Researcher: The target is a YcfA family protein from Hyphomicrobiales: MPNLTAKELVRALERAGFVFQRQKGSHATFRHPETKRTTVVPFHSGDIKRPLLKMILLQAGLTEDDFVKFL

The starting antibody Fv, with heavy (HC) and light (LC) chains each numbered sequentially, is: VH: QVQLQQSGPRLVRPSQTLSLTCAISGDSISKDENFWSWIRQSPSRGLEWLGRTLVEFPSLNKYAVSVESRITVNPDTSRNQFTLQLNSVTPEDTALYYCARLGGEEDEEDHFDYWGQGTLVTVSS VL: QSALTQPASVSGSPGQSITISCTGTSSNIGGGYSVHWYQQHPDKAPKVLLYEDSKRASGVSSRFSGSKSGNTASLTISGLQAEDQADYHCQSQDDYGNDVFGGGTKLTVL

Modelled complex:
Amino acid sequence: MPNLTAKELVRALERAGFVFQRQKGSHATFRHPETKRTTVVPFHSGDIKRPLLKMILLQAGLTEDDFVKFL
Amino acid sequence: QVQLQQSGPRLVRPSQTLSLTCAISGDSISKDENFWSWIRQSPSRGLEWLGRTLVEFPSLNKYAVSVESRITVNPDTSRNQFTLQLNSVTPEDTALYYCARLGGEEDEEDHFDYWGQGTLVTVSS
Amino acid sequence: QSALTQPASVSGSPGQSITISCTGTSSNIGGGYSVHWYQQHPDKAPKVLLYEDSKRASGVSSRFSGSKSGNTASLTISGLQAEDQADYHCQSQDDYGNDVFGGGTKLTVL
Repeated sequence: MPNLTAKELVRALERAGFVFQRQKGSHATFRHPETKRTTVVPFHSGDIKRPLLKMILLQAGLTEDDFVKFL
Repeated sequence: QVQLQQSGPRLVRPSQTLSLTCAISGDSISKDENFWSWIRQSPSRGLEWLGRTLVEFPSLNKYAVSVESRITVNPDTSRNQFTLQLNSVTPEDTALYYCARLGGEEDEEDHFDYWGQGTLVTVSS
Repeated sequence: QSALTQPASVSGSPGQSITISCTGTSSNIGGGYSVHWYQQHPDKAPKVLLYEDSKRASGVSSRFSGSKSGNTASLTISGLQAEDQADYHCQSQDDYGNDVFGGGTKLTVL
């Protein structure tokens, strides 16, 4: 799994079918209209820390293997 | 205090491009926390959301289907402002145009918390 | 056609309570999306009144309250006052990433 910026993560989530819903502070919620899963992405400059990325993917219902396909 | 100041022409001929500018003070357009939006109002349609933009995440830009083939919202980080361009206008585009921030405090969901003063644009021969 | 349906007008007398409804569908309000309310006095820009269904913006009187159930949100104004005469707009989001507004309600205080 390469290091990702928030911009790269958001684009990959969109390719995986997630749609931006709302933002609260610097955190944006994304929801998949079919699975109804949600995940939250912090809008920060720089790379997303690995533990946080794993949590984001878990909440999205994505394995790392599946997620890599959308990079 | 955040303030949004609008400018632009009030009369536009059919088939031309409507162009409006929204200047921001008290906040920075280059932050990745707030969307910068255009909304118009007419007696027949009420408030109509046109679109929003976020400088750092352009894939999150979104435009209303009714105008998406004709609209561009352009941020200008050096001047701390953003513009609306709506191409090929018709008299049905006559409306009061507002810019607005989609934002909020840290523990608030985004809502349209600051609005410009409004610009009445007439599209007429 | 507005994505959210509001009554075109509502009226009340000073001191009364009135309620303005905002009805959507399962793809917006009914999908769990928050509703925000804006007050607009004549010749003025809209100003946020309530956000996240029921939270009052800074400086908004406790006479204004909001609720949401199913596909419908409600704005209630108790102790109606002359300065409450204005247009009221509801707004939400939908499953497709759009921001959506109601058609607006003109409140007349008689």

Modeller: All structures and binding outcomes here are computed predictions, not measurements.

Researcher: Would a candidate with HC F57H and L60V bind about as well as the start?

Modeller: No, it is predicted to bind worse. Both mutations reduce hydrophobic bulk in CDR-H2, but neither design has a reliable pose to explain the result. The start remains our reference.

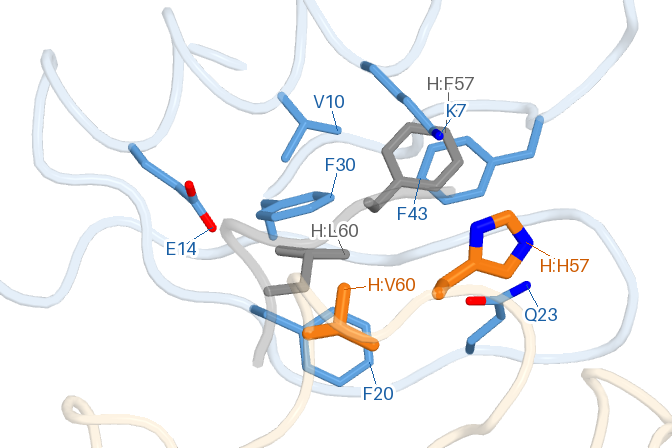
HC F57H and L60V near target V10, F30 and F43, with old side chains gray, new ones orange and target residues blue. Here and below, any dashes link polar atoms that lie close in one sampled model; a bond that most other predictions lack is treated as absent in the text.

Researcher: Are HC N34Y and E109D likely to reinforce the interaction?

Modeller: No, they likely undermine it. CDR-H1 gains an aromatic ring and a CDR-H3 acid shortens, but the placement is still too uncertain to assign contacts.

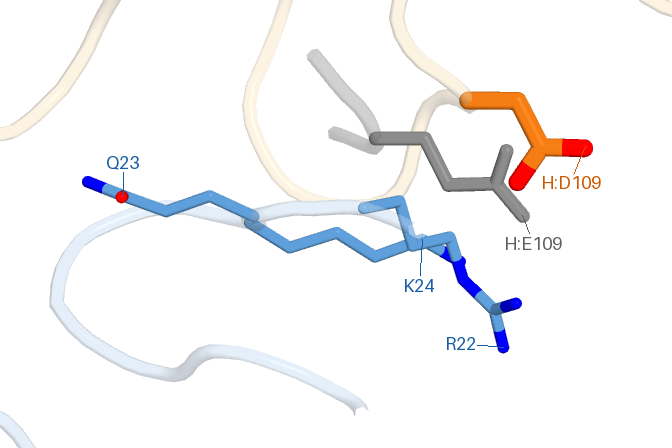
HC E109D with target R22, Q23 and K24.

Researcher: What is expected of HC D110N?

Modeller: Likely a large improvement, making it the new reference. The Fv now adopts a defined pose, with N110 in CDR-H3 lying against target Q23 and their backbones hydrogen bonded. Asparagine is about the size of aspartate, so the gain plausibly comes from replacing a charge with a neutral amide beside the target's backbone.

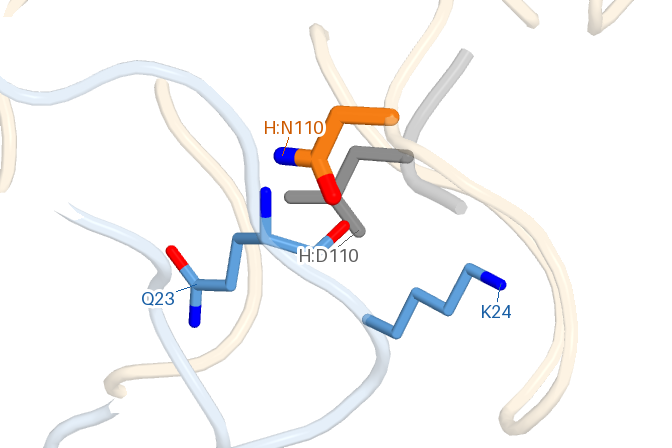
HC D110N with target Q23 and K24.

Researcher: Is HC K31N with E33R an upgrade?

Modeller: No, a predicted sideways move, so the reference stands. In CDR-H1, position 31 makes no lasting contact either way, and 33 rests against target G25 and S26 with either charge. HC E106 gains a backbone hydrogen bond to target G25, while LC G31, Y33 and D95 give up contacts around target R31 and P33.

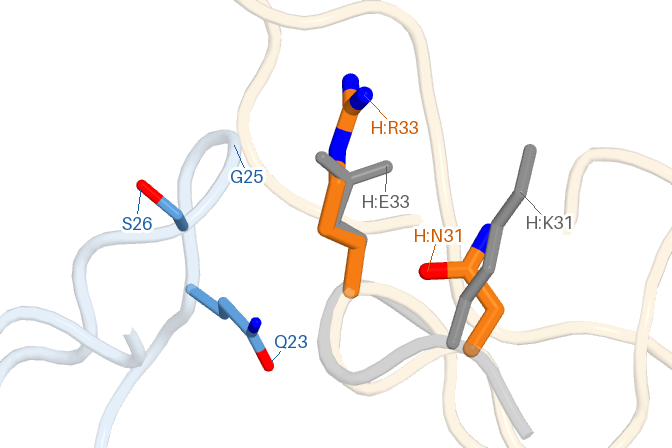
HC K31N and E33R with target Q23, G25 and S26.

Researcher: True or false: LC Y33H with E52D leaves binding about equal.

Modeller: False; modelled binding is far worse, and the pose becomes uncertain. In the reference, Y33 of CDR-L1 lies against target Q21 and R31 and hydrogen bonds to the latter, while E52 of CDR-L2 grazes target K24. The shorter replacements may not reach those partners, though their effects cannot be separated.

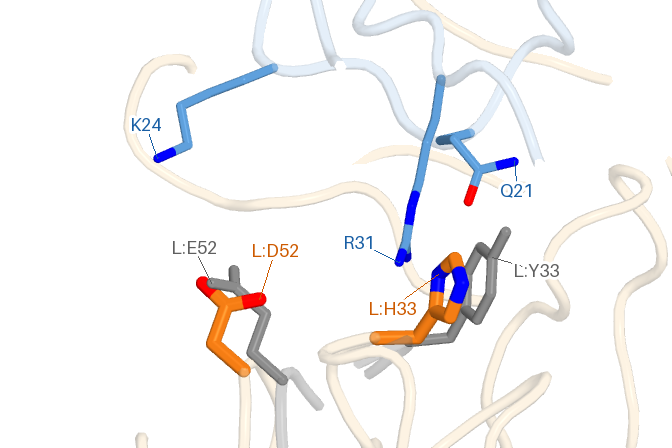
LC Y33H and E52D with target Q21, K24 and R31.

Researcher: Should HC R52E with LC D95L strengthen the interaction?

Modeller: No, it likely weakens it greatly. Position 52 in CDR-H2 loses its contact with target F20. In CDR-L3, leucine still touches target P33 but cannot replace aspartate's salt bridge to target R31, which also loses contacts with LC G31 and Y33. Either the lost packing or the lost charge pair could be responsible.

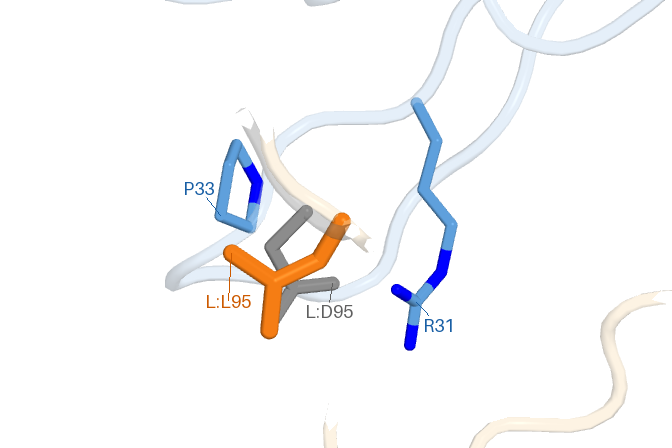
LC D95L with target R31 and P33.

Researcher: What is the outlook for HC E56K with LC D95I?

Modeller: Likely much impaired, with no dependable pose. In the reference, E56 of CDR-H2 holds target K7 through a salt bridge and a backbone hydrogen bond, and LC D95 pairs with target R31. Facing the lysine with a like charge while removing the arginine's partner probably spoils the electrostatic match.

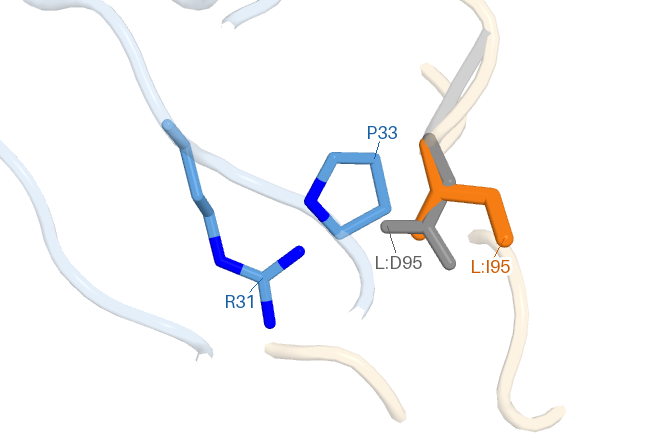
LC D95I, overlaid on the reference pose, with target R31 and P33.

Researcher: Does HC K31N with D32I improve on the reference?

Modeller: Yes, it is a predicted upgrade, and both carry forward. HC 31 still has no stable partner. HC I32, like the aspartate, has a backbone hydrogen bond with target Q23 and leans on target F43, whose ring may prefer a nonpolar neighbour, though this mutation is not isolated. HC E106 also gains a backbone bond to target G25, and HC E109 meets target K24.

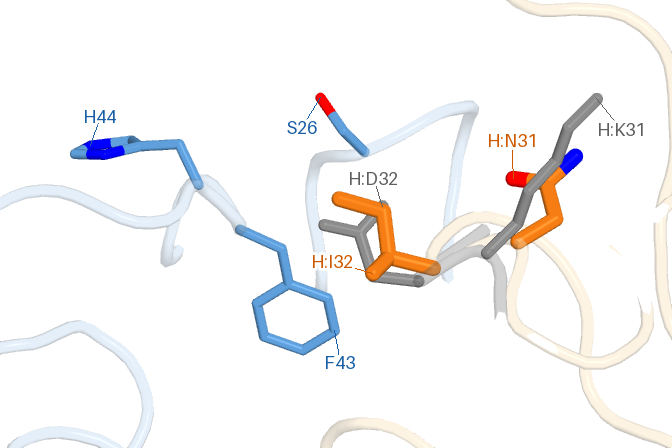
HC K31N and D32I with target S26, F43 and H44.

Researcher: Would HC I32D with F57I bind about equally?

Modeller: No, far worse by prediction. Restoring HC D32 keeps its contacts but returns a charge beside target F43. HC F57 spans target A6, K7, V10 and F43; isoleucine reaches only V10 and F43, and HC E56 lets go of target K7. The branched side chain may fit poorly, but the reversion could share the blame.

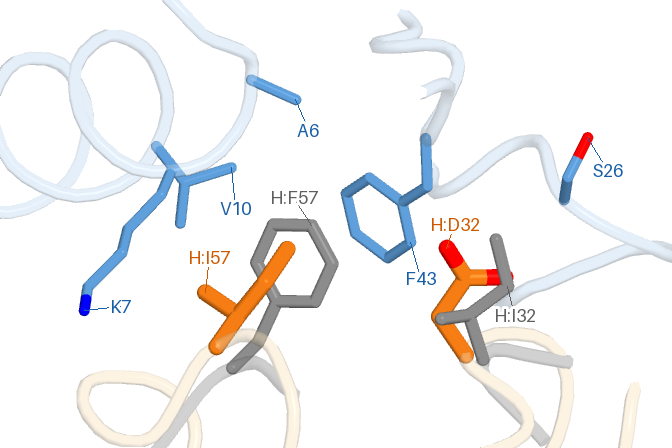
HC I32D and F57I with target A6, K7, V10 and F43.

Researcher: Is binding likely to be reinforced by HC E106Y and E109D?

Modeller: No, likely severely undermined. In CDR-H3, tyrosine loses the backbone bond to target G25. HC D109 stops resting against target K24 but forms a salt bridge with it, keeping the one to target R22. Extra charge pairing evidently guarantees nothing, and these contacts do not fully explain so large a drop.

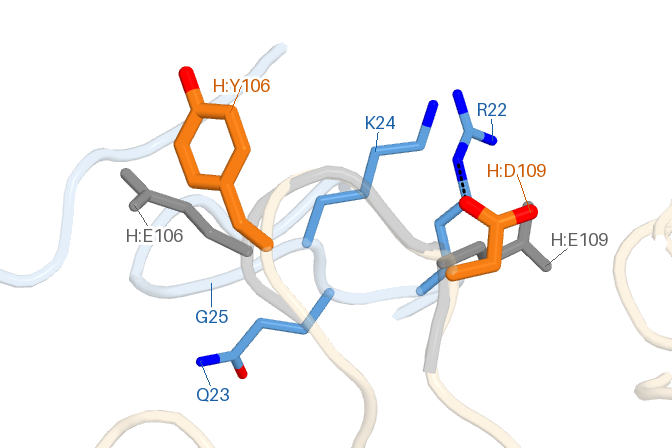
HC E106Y and E109D with target R22, K24 and G25.

Researcher: How should HC F57H with LC Q93M compare?

Modeller: Likely impaired. Histidine loses target V10. In CDR-L3, methionine touches target F20 and Q21 but gives up glutamine's hydrogen bond to the Q21 backbone. Either loss may matter. At target Q23, HC N110 also loses a hydrogen bond while HC E33 gains one.

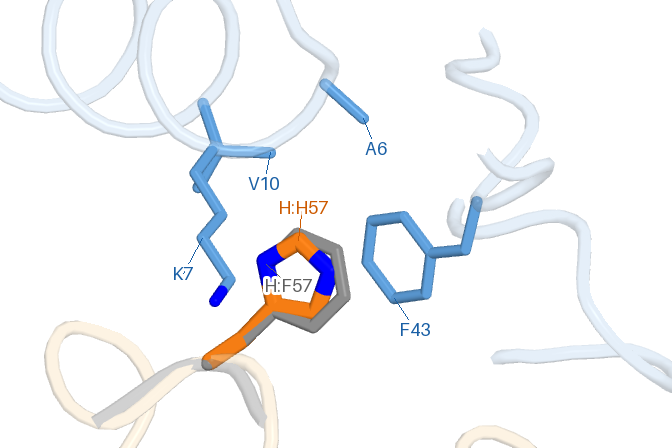
HC F57H with target A6, K7, V10 and F43.

Researcher: Is HC D107I with N110S an upgrade?

Modeller: No, a predicted downgrade. Position 107 in CDR-H3 only brushes target K24 in either form. Serine keeps the hydrogen bonds to target Q23 but no longer fits against it, suggesting that asparagine's extra bulk is useful, although the exchange at 107 may also contribute.

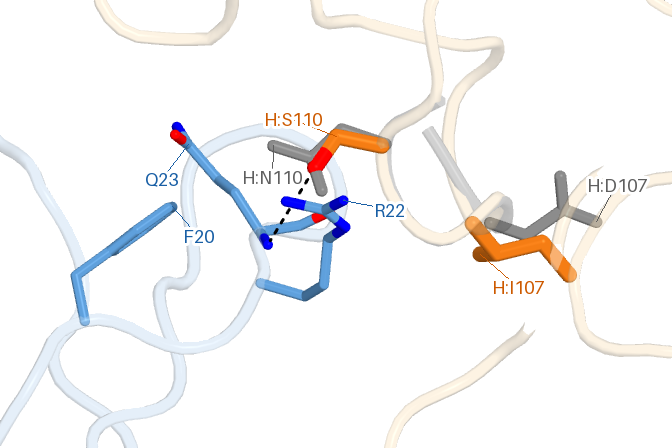
HC D107I and N110S with target F20, R22 and Q23.

Researcher: True or false: HC F57M alone binds about as well as the reference.

Modeller: True, as modelled, and phenylalanine stays. Flexible, nonpolar methionine still covers target K7, V10 and F43. Contact with target A6 and the HC E56 salt bridge both disappear, so neither seems essential.

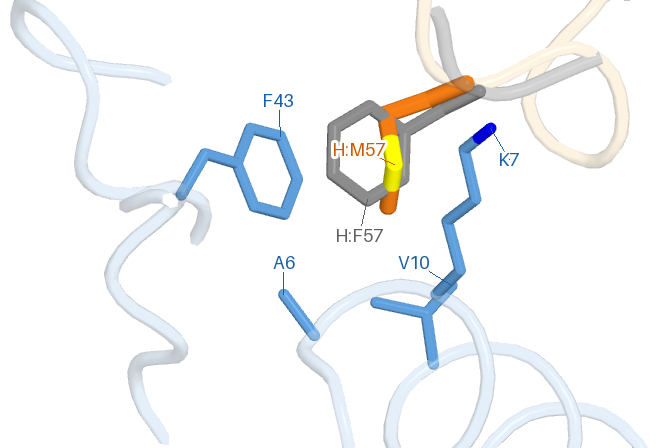
HC F57M with target A6, K7, V10 and F43.

Researcher: Are HC F57Y and S59Y likely to strengthen binding?

Modeller: No, they likely weaken it. HC Y57 loses target V10, as histidine does, hinting that polar rings suit this patch poorly. Further along CDR-H2, Y59 lies against target R11 and E14 but sacrifices serine's hydrogen bond to E14.

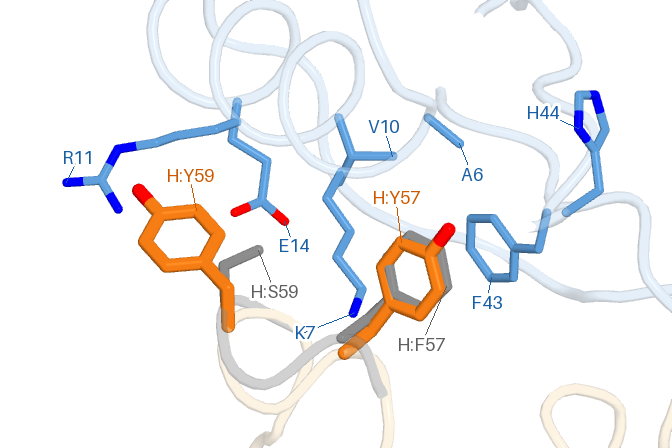
HC F57Y and S59Y with target V10, R11, E14 and F43.

Researcher: What is the expected outcome of HC E33K with LC Q93R?

Modeller: Likely improved, and this becomes the reference. Lysine keeps the contacts with target G25 and S26. Arginine reaches target F20 and, unlike methionine, retains the hydrogen bond to the target's Q21 backbone. That combination may help, though neither mutation is isolated. The gain comes despite HC L60 leaving target F20, HC E106 losing its backbone bond and HC E109 losing its salt bridge.

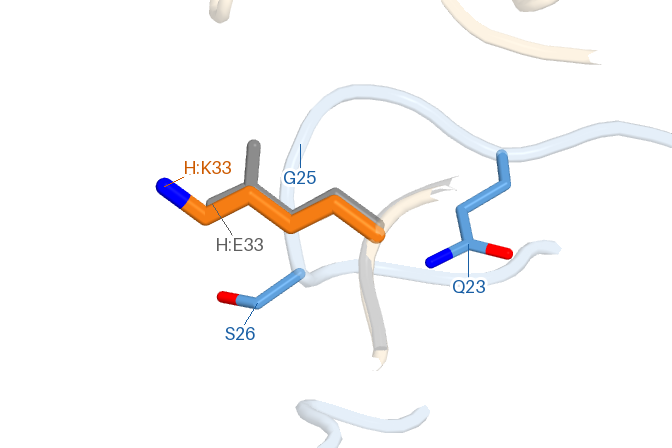
HC E33K with target Q23, G25 and S26.

Researcher: Is HC K33R with F57M a step up?

Modeller: No, a predicted step sideways, so neither is kept. Arginine sits against target G25 and S26 as lysine does, and methionine again misses target A6. HC E56 loses its bonds to target K7, while HC L60 and E106 regain target F20 and G25, perhaps compensating.

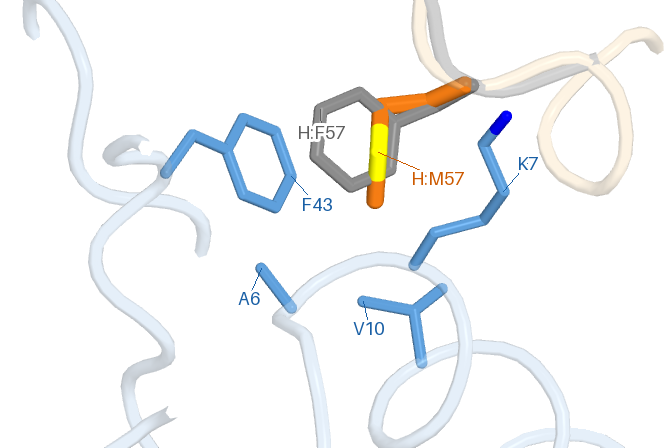
HC F57M beside target A6, K7, V10 and F43.

Researcher: Which candidate is best overall?

Modeller: The one carrying HC K31N, D32I, E33K and D110N with LC Q93R, predicted to bind far better than the start: VH: QVQLQQSGPRLVRPSQTLSLTCAISGDSISNIKNFWSWIRQSPSRGLEWLGRTLVEFPSLNKYAVSVESRITVNPDTSRNQFTLQLNSVTPEDTALYYCARLGGEEDEENHFDYWGQGTLVTVSS VL: QSALTQPASVSGSPGQSITISCTGTSSNIGGGYSVHWYQQHPDKAPKVLLYEDSKRASGVSSRFSGSKSGNTASLTISGLQAEDQADYHCQSRDDYGNDVFGGGTKLTVL

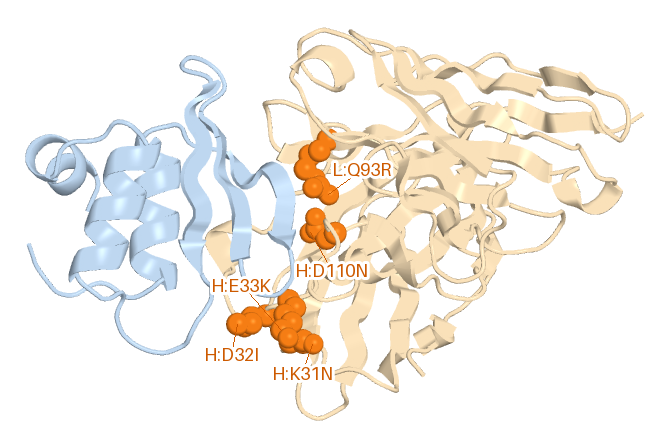
The final complex, with the target pale blue, the binder pale orange and side chains that differ from the start as orange spheres.

Researcher: What does this target want from a binder?

Modeller: The predictions most clearly favor neutral asparagine at HC 110, against target Q23. They also favor nonpolar side chains around target V10 and F43, supplied by HC I32, L54, F57 and L60, with methionine tolerated at 57. Target F20 is covered by HC F35, HC R52 and LC R93, which also bonds to the target's backbone.

Around these, the favored design places LC Y33 and acidic LC D95 at target R31, small polar HC S59 at target E14, and glutamates at HC 56, HC 109 and LC 52 near target lysines. HC 33 accepts long side chains of either charge.

The predictions argue against aspartate at HC 110. Less certainly, because those mutations come in pairs, they disfavor aspartate at HC 32, polar rings or isoleucine at HC 57, shortening HC 109 or 110, and removing the partners of target R31.